The target was phosphoheptose isomerase from Bacillota.

Target sequence: MNSVFQTNFEHLKEAVNTTTAAYTAPALECIEATKEALLCGNKILLCGNGGSASTASHITNDFVGHMANWNRKGYPAIALTADISVLTALTNDFGYDAVFSRQVETLGVKGDILWGFSTSGNSKNVILAVEACKKAGIKTVIFTCRSGGKLKDMADIWVPVNTDEPMLAEALHLFYIHSIAESIELELDPVR

Starting minibinder: SVLLAEVRPMMTDEYLDQLEEFAAGLDERAAERQFDSAIRVVRRAIERARAQGDEEFAAELERFLALTKRRKAEFMERYRRAHQ

Structure prediction before any mutation:
């Protein structure tokens, strides 16, 4: 098979078909930790680069808005990828490595939870955000490829997906965060 | 409960075999943390089952927790021997 589509479909099918229940426990931990933060009046902070910045912004909308329950209140979430003035000023003044950690230091409070997206598991600005979360008493959930990079050892909750291909990992991350957010909504605000 | 519904299919030897296979591809610390993730989930499920008055399911979960801890200890011992 030499077509790009056929190759990528083959890789996607293999990744899904060989995803075992071993990948379930970290996702369940993410659901429970995020639900607990929200019940305590805390918020979700989200970060990532490139396609993972889009992932962070995407799920932020599903928290602040809704998924299945049109009548629920919004869940507090802030994508640290969203404020272009903040991003450009921090990059210009402190370097791109600091763009998420500085926002964690400024906006985060004890009991908050960070969702960080890094397919490689080695994104420096996500690593620094995790370090800032540790100092601030903010729990960290980090979504990566299967290998996890350095971040797999630093996160409170490490959520790998069953591929080491970055573009495929981004697709699987979207599937995971929709399922996680839907589960949280179902538990906090079931449709009756 | 979403937690209890999701945990029930995890309570198998097949799940633990799959967890060991996944962990075998990781470095030592990451492998240990994946077992600890499973352990934390089962502990939370025990608390949830008891809060709902389901003592029979809580007892099942306690037995699975003990099995998971034993499988972790045996796996980590094998892992360390293989990497001496």
């Amino acid at each position: 098979m030499n077509s790009v589509f056929q190759t990528n479909f083959e890789h996607l099918k293999e990744a899904v078909n060989t995803t075992t229940a071993a990948y379930t426990a970290p996702a369940l931990e993410c659901i429970e930790a995020t639900k607990e933060a929200l019940l305590c009046g805390n918020k979700i902070l989200l970060c990532g680069n490139g396609g993972s910045a889009s992932t962070a912004s995407h799920i932020t909308n599903d928290f602040v808005g809704h998924m299945a329950n049109w009548n629920r209140k919004g869940y507090p979430a802030i994508a640290l990828t969203a404020d272009i003035s903040v991003l450009t000023a921090l990059t210009n003044d402190f370097g791109y490595d600091a763009v998420f950690s500085r926002q964690v230091e400024t906006l985060g409070v004890k009991g908050d939870i960070l969702w960080g997206f890094s397919t490689s598991g080695n994104s420096k600005n996500v690593i620094l955000a995790v370090e800032a979360c540790k100092k601030a008493g903010i729990k960290t959930v980090i979504f990566t490829c299967r290998s996890g990079g350095k971040l797999k050892d630093m996160a409170d909750i490490w959520v790998p997906v069953n591929t080491d291909e970055p573009m495929l990992a981004e697709a699987l991350h979207l599937f995971y965060i929709h399922s996680i957010a839907e589960s949280i909504e179902l538990e906090l605000d079931p449709v009756r | 409960s979403v937690l209890l519904a999701e945990v029930r299919p995890m309570m198998t030897d097949e799940y633990l075999d799959q967890l060991e296979e996944f962990a075998a591809g990781l470095d030592e610390r990451a492998a240990e943390r994946q077992f600890d993730s499973a352990i934390r989930v089962v502990r939370r499920a025990i608390e949830r089952a008891r809060a709902q008055g389901d003592e029979e399911f809580a007892a099942e979960l306690e037995r699975f927790l003990a099995l998971t801890k034993r499988r972790k200890a045996e796996f980590m011992e094998r892992y360390r021997r293989a990497h001496q």

All structures and binding changes here came from a model's predictions for each variant, and none was measured.

## Step 1: Y15→M + D27→Y

The binder's Y15, on helix 2, lay against the target's A21 and A22, while its loop residue D27 formed a salt bridge with target K152, close to D153. The pair was predicted to destabilize the complex severely, and the starting design remained the current lead. The variant could not be placed reliably on the target. Losing either the aromatic ring or the salt bridge might have been responsible.

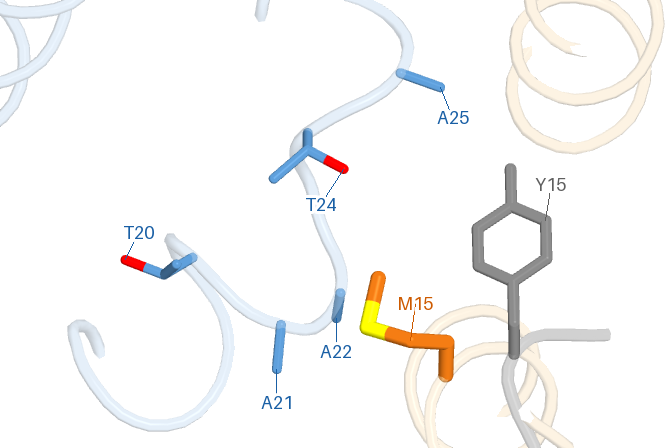
Y15→M near target T20, A21, A22, T24 and A25, with the old side chain in gray, the new one in orange and target residues in blue. The close-ups each come from a single predicted structure, whose polar contacts are dashed; some don't hold up in repeat predictions, and the text doesn't count them.

## Step 2: Q34→K

Q34, on the binder's helix 3, rested against the target's W158. Lysine was computed to be highly unfavorable and was dropped. No dependable binding arrangement emerged, perhaps because a long, charged side chain was hard to accommodate beside this largely nonpolar patch.

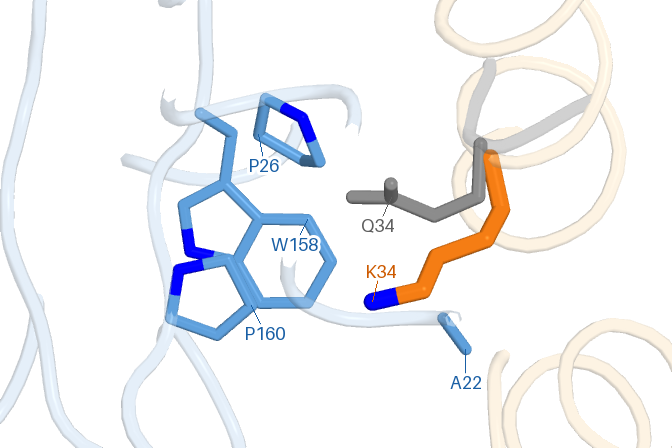
Q34→K, overlaid on the earlier design's pose, with target A22, P26, W158 and P160.

## Step 3: Q18→E

On helix 2, the binder's Q18 touched target T20 and hydrogen-bonded to the backbone of target A21. Glutamate left predicted binding about the same and was not kept. Similar in shape to glutamine, it preserved those contacts, although binder Y15 slipped off target A22.

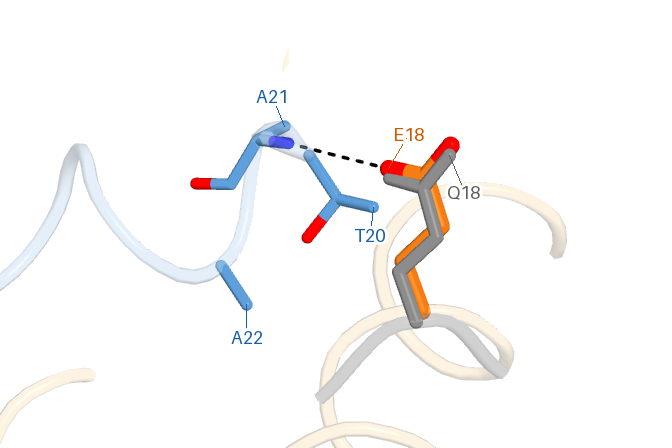
Q18→E beside target T20, A21 and A22.

## Step 4: R29→V

The binder's R29, on helix 3, only grazed the target's D153. The valine variant matched the current lead in silico and did not replace it. Valine made equally faint contact, suggesting that arginine's charge contributed little in this design.

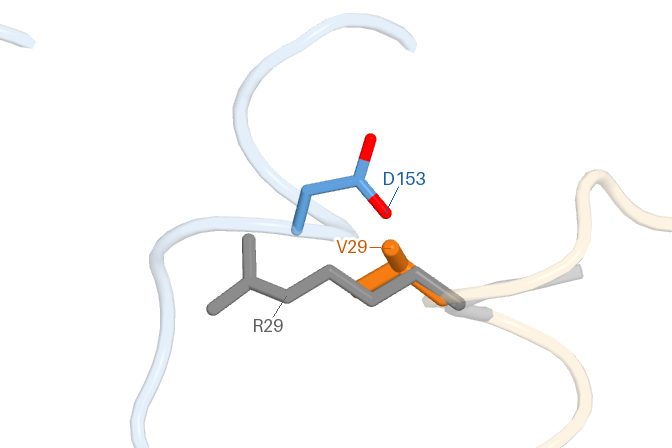
R29→V near target D153.

## Step 5: D27→Y + V41→W

Binder D27 paired with target K152, while V41 on helix 3 nestled among the target's A25, L28 and E29. The variant was predicted to bind far more weakly and was discarded. Its position on the target was uncertain. Tryptophan may have been too large for valine's niche, but D27→Y also featured in step 1, so the lost salt bridge was another suspect.

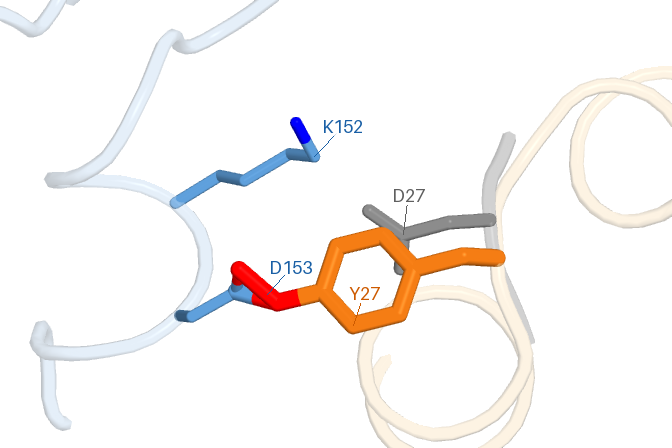
D27→Y beside target K152 and D153.

## Step 6: R44→K

R44, on the binder's helix 3, leaned on target E32 and formed salt bridges with it and E36. Lysine was computed to be roughly neutral and was not adopted. It still touched E32 but bridged only to E36. Keeping a positive charge near these glutamates appeared to be enough.

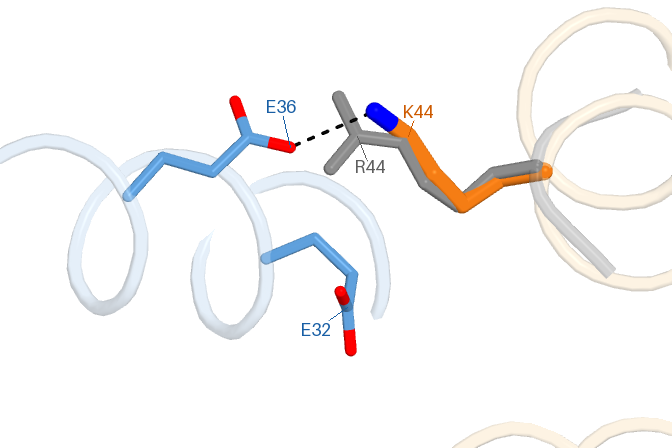
R44→K with target E32 and E36.

## Step 7: V7→I

On helix 1, the binder's V7 just brushed target L28. Isoleucine made little difference to predicted binding, and the current lead stood. The new side chain had no lasting contact with the target. Binder M10 settled against target A25 and T24, with no evident net benefit.

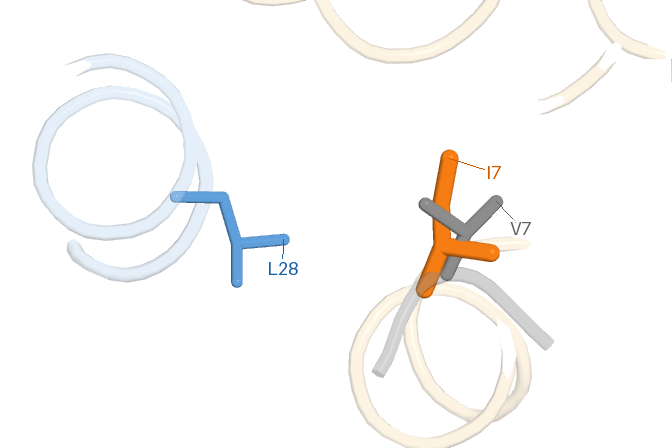
V7→I near target L28.

## Step 8: G25→Q

G25, on the binder's helix 2, had no consistent contact with the target. Glutamine was predicted to strengthen binding, and this variant became the current lead. Q25 only skimmed target R146, and binder Y15 lost contact with target A22, so the contacts did not readily explain the gain. Glutamine favors helices more than glycine does and may have steadied the end of this one.

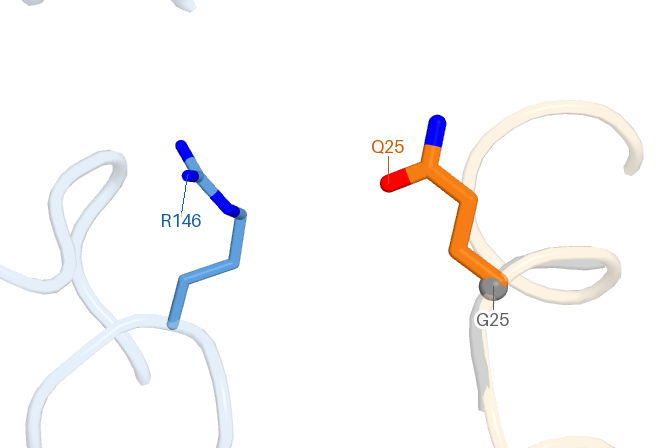
G25→Q near target R146.

## Step 9: R44→K

This substitution returned with Q25 in place, while binder R44 still bridged to the target's E32 and E36. Predicted binding was again essentially unchanged, and arginine stayed. Lysine held on to E36 but let go of E32, suggesting that this position did not need to reach E32.

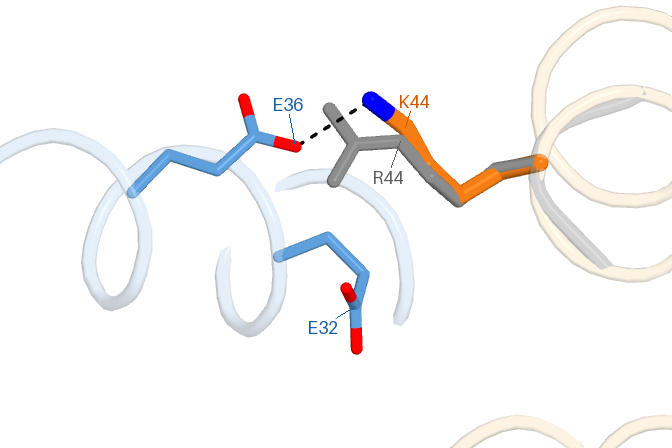
R44→K alongside target E32 and E36.

## Step 10: A38→L

The binder's A38, on helix 3, sat just within reach of target A25. Leucine performed on a par with the current lead in silico and was not retained. It pressed against A25, and binder M10 gained contact with target T24, A25 and L28. However, binder Q18 lost target T20 and A21, and binder L26 lost target W158. The gains and losses may have canceled out.

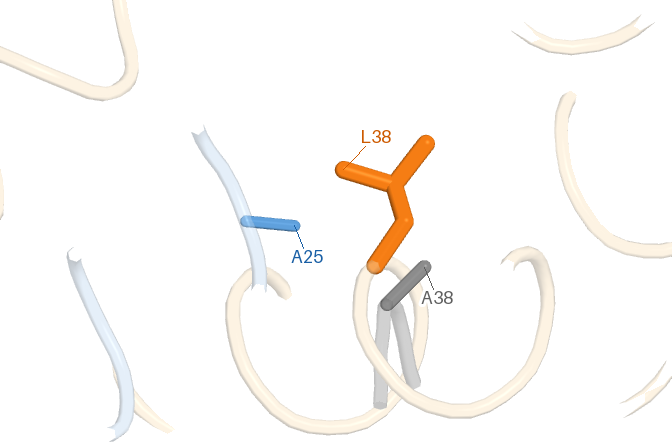
A38→L beside target A25.

## Step 11: R33→K + S37→L

On helix 3, binder R33 hydrogen-bonded to the target backbone at K152, D153 and A155, and binder S37 hydrogen-bonded to target E29. Together, the substitutions were predicted to weaken binding and were rejected.

K33 kept only the bond to D153. L37 lay against target A25, P26 and E29 but could not supply serine's hydrogen bond, and the contacts of binder R40 and R44 shifted too. Arginine's branched tip can span backbone carbonyls more readily than lysine's amine, so lost hydrogen bonding was a plausible cause, though neither substitution was tested alone.

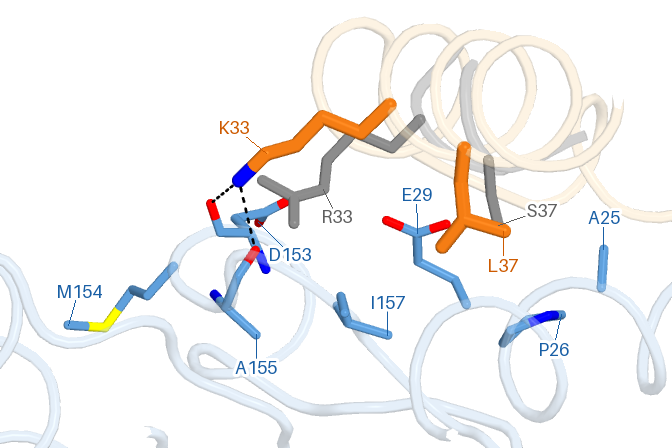
R33→K + S37→L with target A25, P26, E29, D153, M154, A155 and I157.

## Step 12: A30→Y

A30, early in the binder's helix 3, sat against target K152. The tyrosine variant underperformed by a wide margin in silico and was set aside. Y30 still touched K152, and binder R29 gained a salt bridge to target D153. But the binder lost D27's bridge to K152, R33's bond to D153 and F22's contact with target P160. The bulky ring probably wedged the surfaces apart.

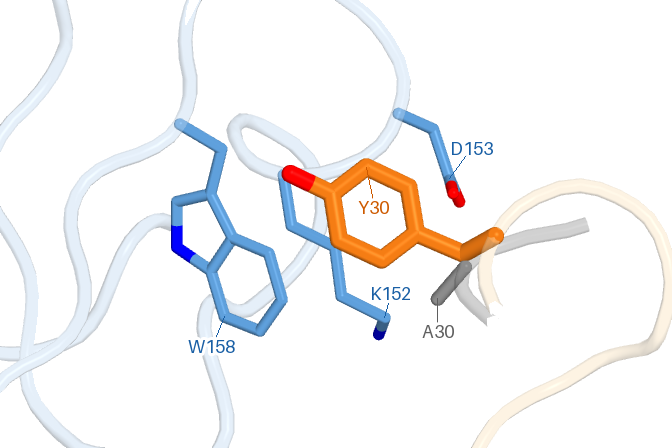
A30→Y among target K152, D153 and W158.

## Step 13: E6→D + R44→P

Binder E6, on helix 1, touched target L28, while binder R44 engaged the target's E32 and E36. The combination was computed to be strongly unfavorable, leaving the current lead in place. D6 still reached L28, whereas P44 made no sustained contact. Proline was the likelier cause because it removed the charge and tends to disrupt helices, but the pairing left that unproven.

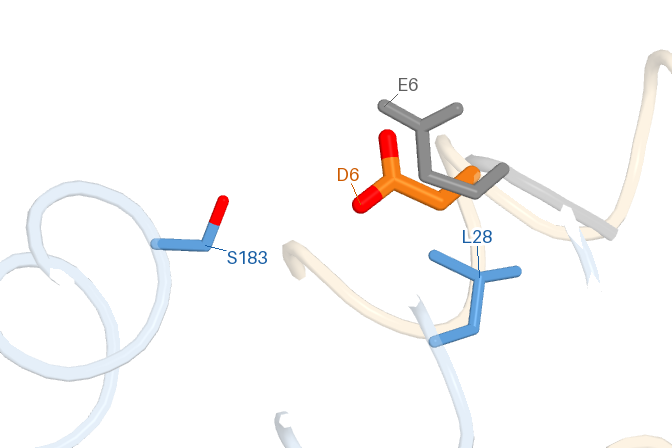
E6→D near target L28 and S183.

## Step 14: A30→G

In the current lead, the methyl group of binder A30 still rested on target K152. Removing it was predicted to stabilize the complex, and G30 was carried forward with Q25.

Glycine made only glancing contact with target K152 and W158, but binder L26 now reached target R146, R33 met target W158, and Y15 regained target A22. Binder D27 also no longer sat close to the like-charged target D153. Against that, Q18 lost its bond to target A21, and F22 left target P160. Together with the tyrosine result, this suggested a tight spot where less bulk let neighboring residues fit better.

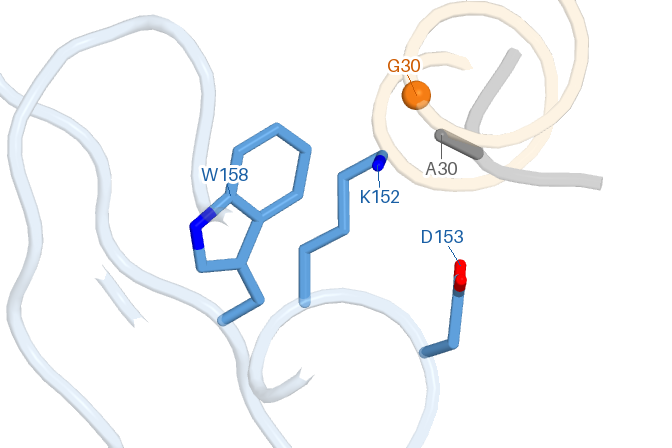
A30→G among target K152, D153 and W158.

## Step 15: Q34→T + A38→V

Binder Q34 lay against target W158 and P160, while binder A38 scarcely reached target A25. The variant was predicted to bind more tightly and became the current lead.

T34 only brushed W158, and V38 made firmer contact with A25. On the binder's helix 1, V2, L3 and M10 picked up target S183, L28 and T24, respectively, while helix 2 gave up contacts with target T20 and A22. Trimming one side chain and enlarging another a turn away may have reseated the binder. Neither could be credited alone, and leucine at position 38 had already reached A25 without a predicted gain.

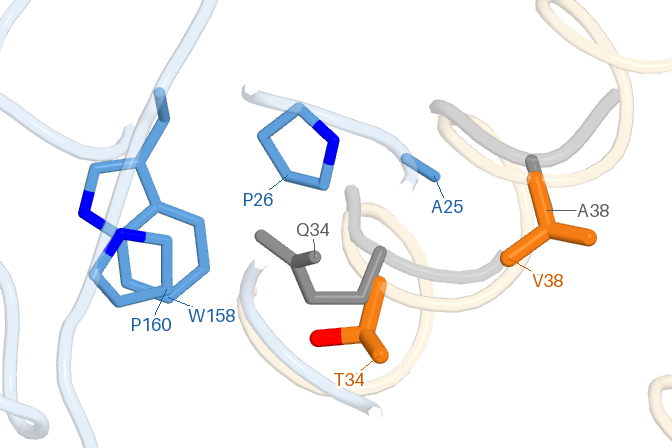
Q34→T + A38→V with target A25, P26, W158 and P160.

## Step 16: Y15→F

The binder's Y15 now touched target A21 and hydrogen-bonded to its backbone. Phenylalanine was computed to be about neutral, so tyrosine stayed. F15 kept the packing without the hydrogen bond, implying that the hydroxyl added little.

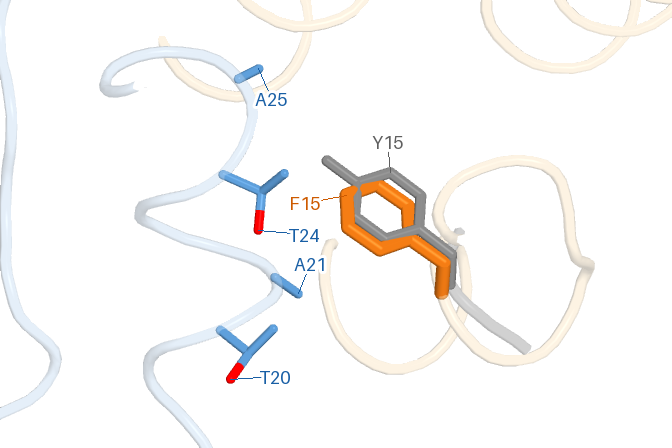
Y15→F near target T20, A21, T24 and A25.

## The best design

The best design carried G25→Q + A30→G + Q34→T + A38→V. It far outperformed the starting design in silico, and its interface was predicted with confidence.

Final sequence: SVLLAEVRPMMTDEYLDQLEEFAAQLDERGAERTFDSVIRVVRRAIERARAQGDEEFAAELERFLALTKRRKAEFMERYRRAHQ

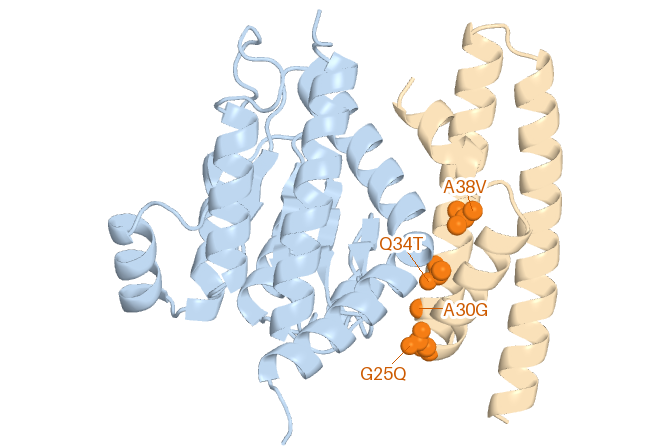
The final complex, with the target in pale blue, the binder in pale orange and the side chains that differ from the start as orange spheres.

## What this target wanted from a binder

The predictions favored nonpolar packing flanked by polar contacts. Compact valines at binder positions 38 and 41 covered target A25, with V41 also reaching L28 and E29. The binder's aromatic Y15 met target A21, where phenylalanine served equally well, and its F22 lay against target A22, R146, P160 and N162. V2, L3 and M10 extended the packing along helix 1.

Around this core, the favored binder faced the target's acidic E29, E32 and E36 with positive charges at positions 40, 44 and 48, and either arginine or lysine suited position 44. Its Q25 hydrogen-bonded to target R146 and N162, D27 paired with target K152, and R29 with target D153. Binder R33 held the target backbone, and S37 hydrogen-bonded to target E29. Near target K152 and W158, the predictions preferred small residues: glycine at binder position 30, and threonine at 34 when paired with V38.

The clearest things to avoid were a bulky ring at position 30 and lysine at 34. On the less certain evidence of paired substitutions, the predictions also argued against giving up D27, replacing R33 and S37 together, or putting tryptophan at 41 or proline at 44.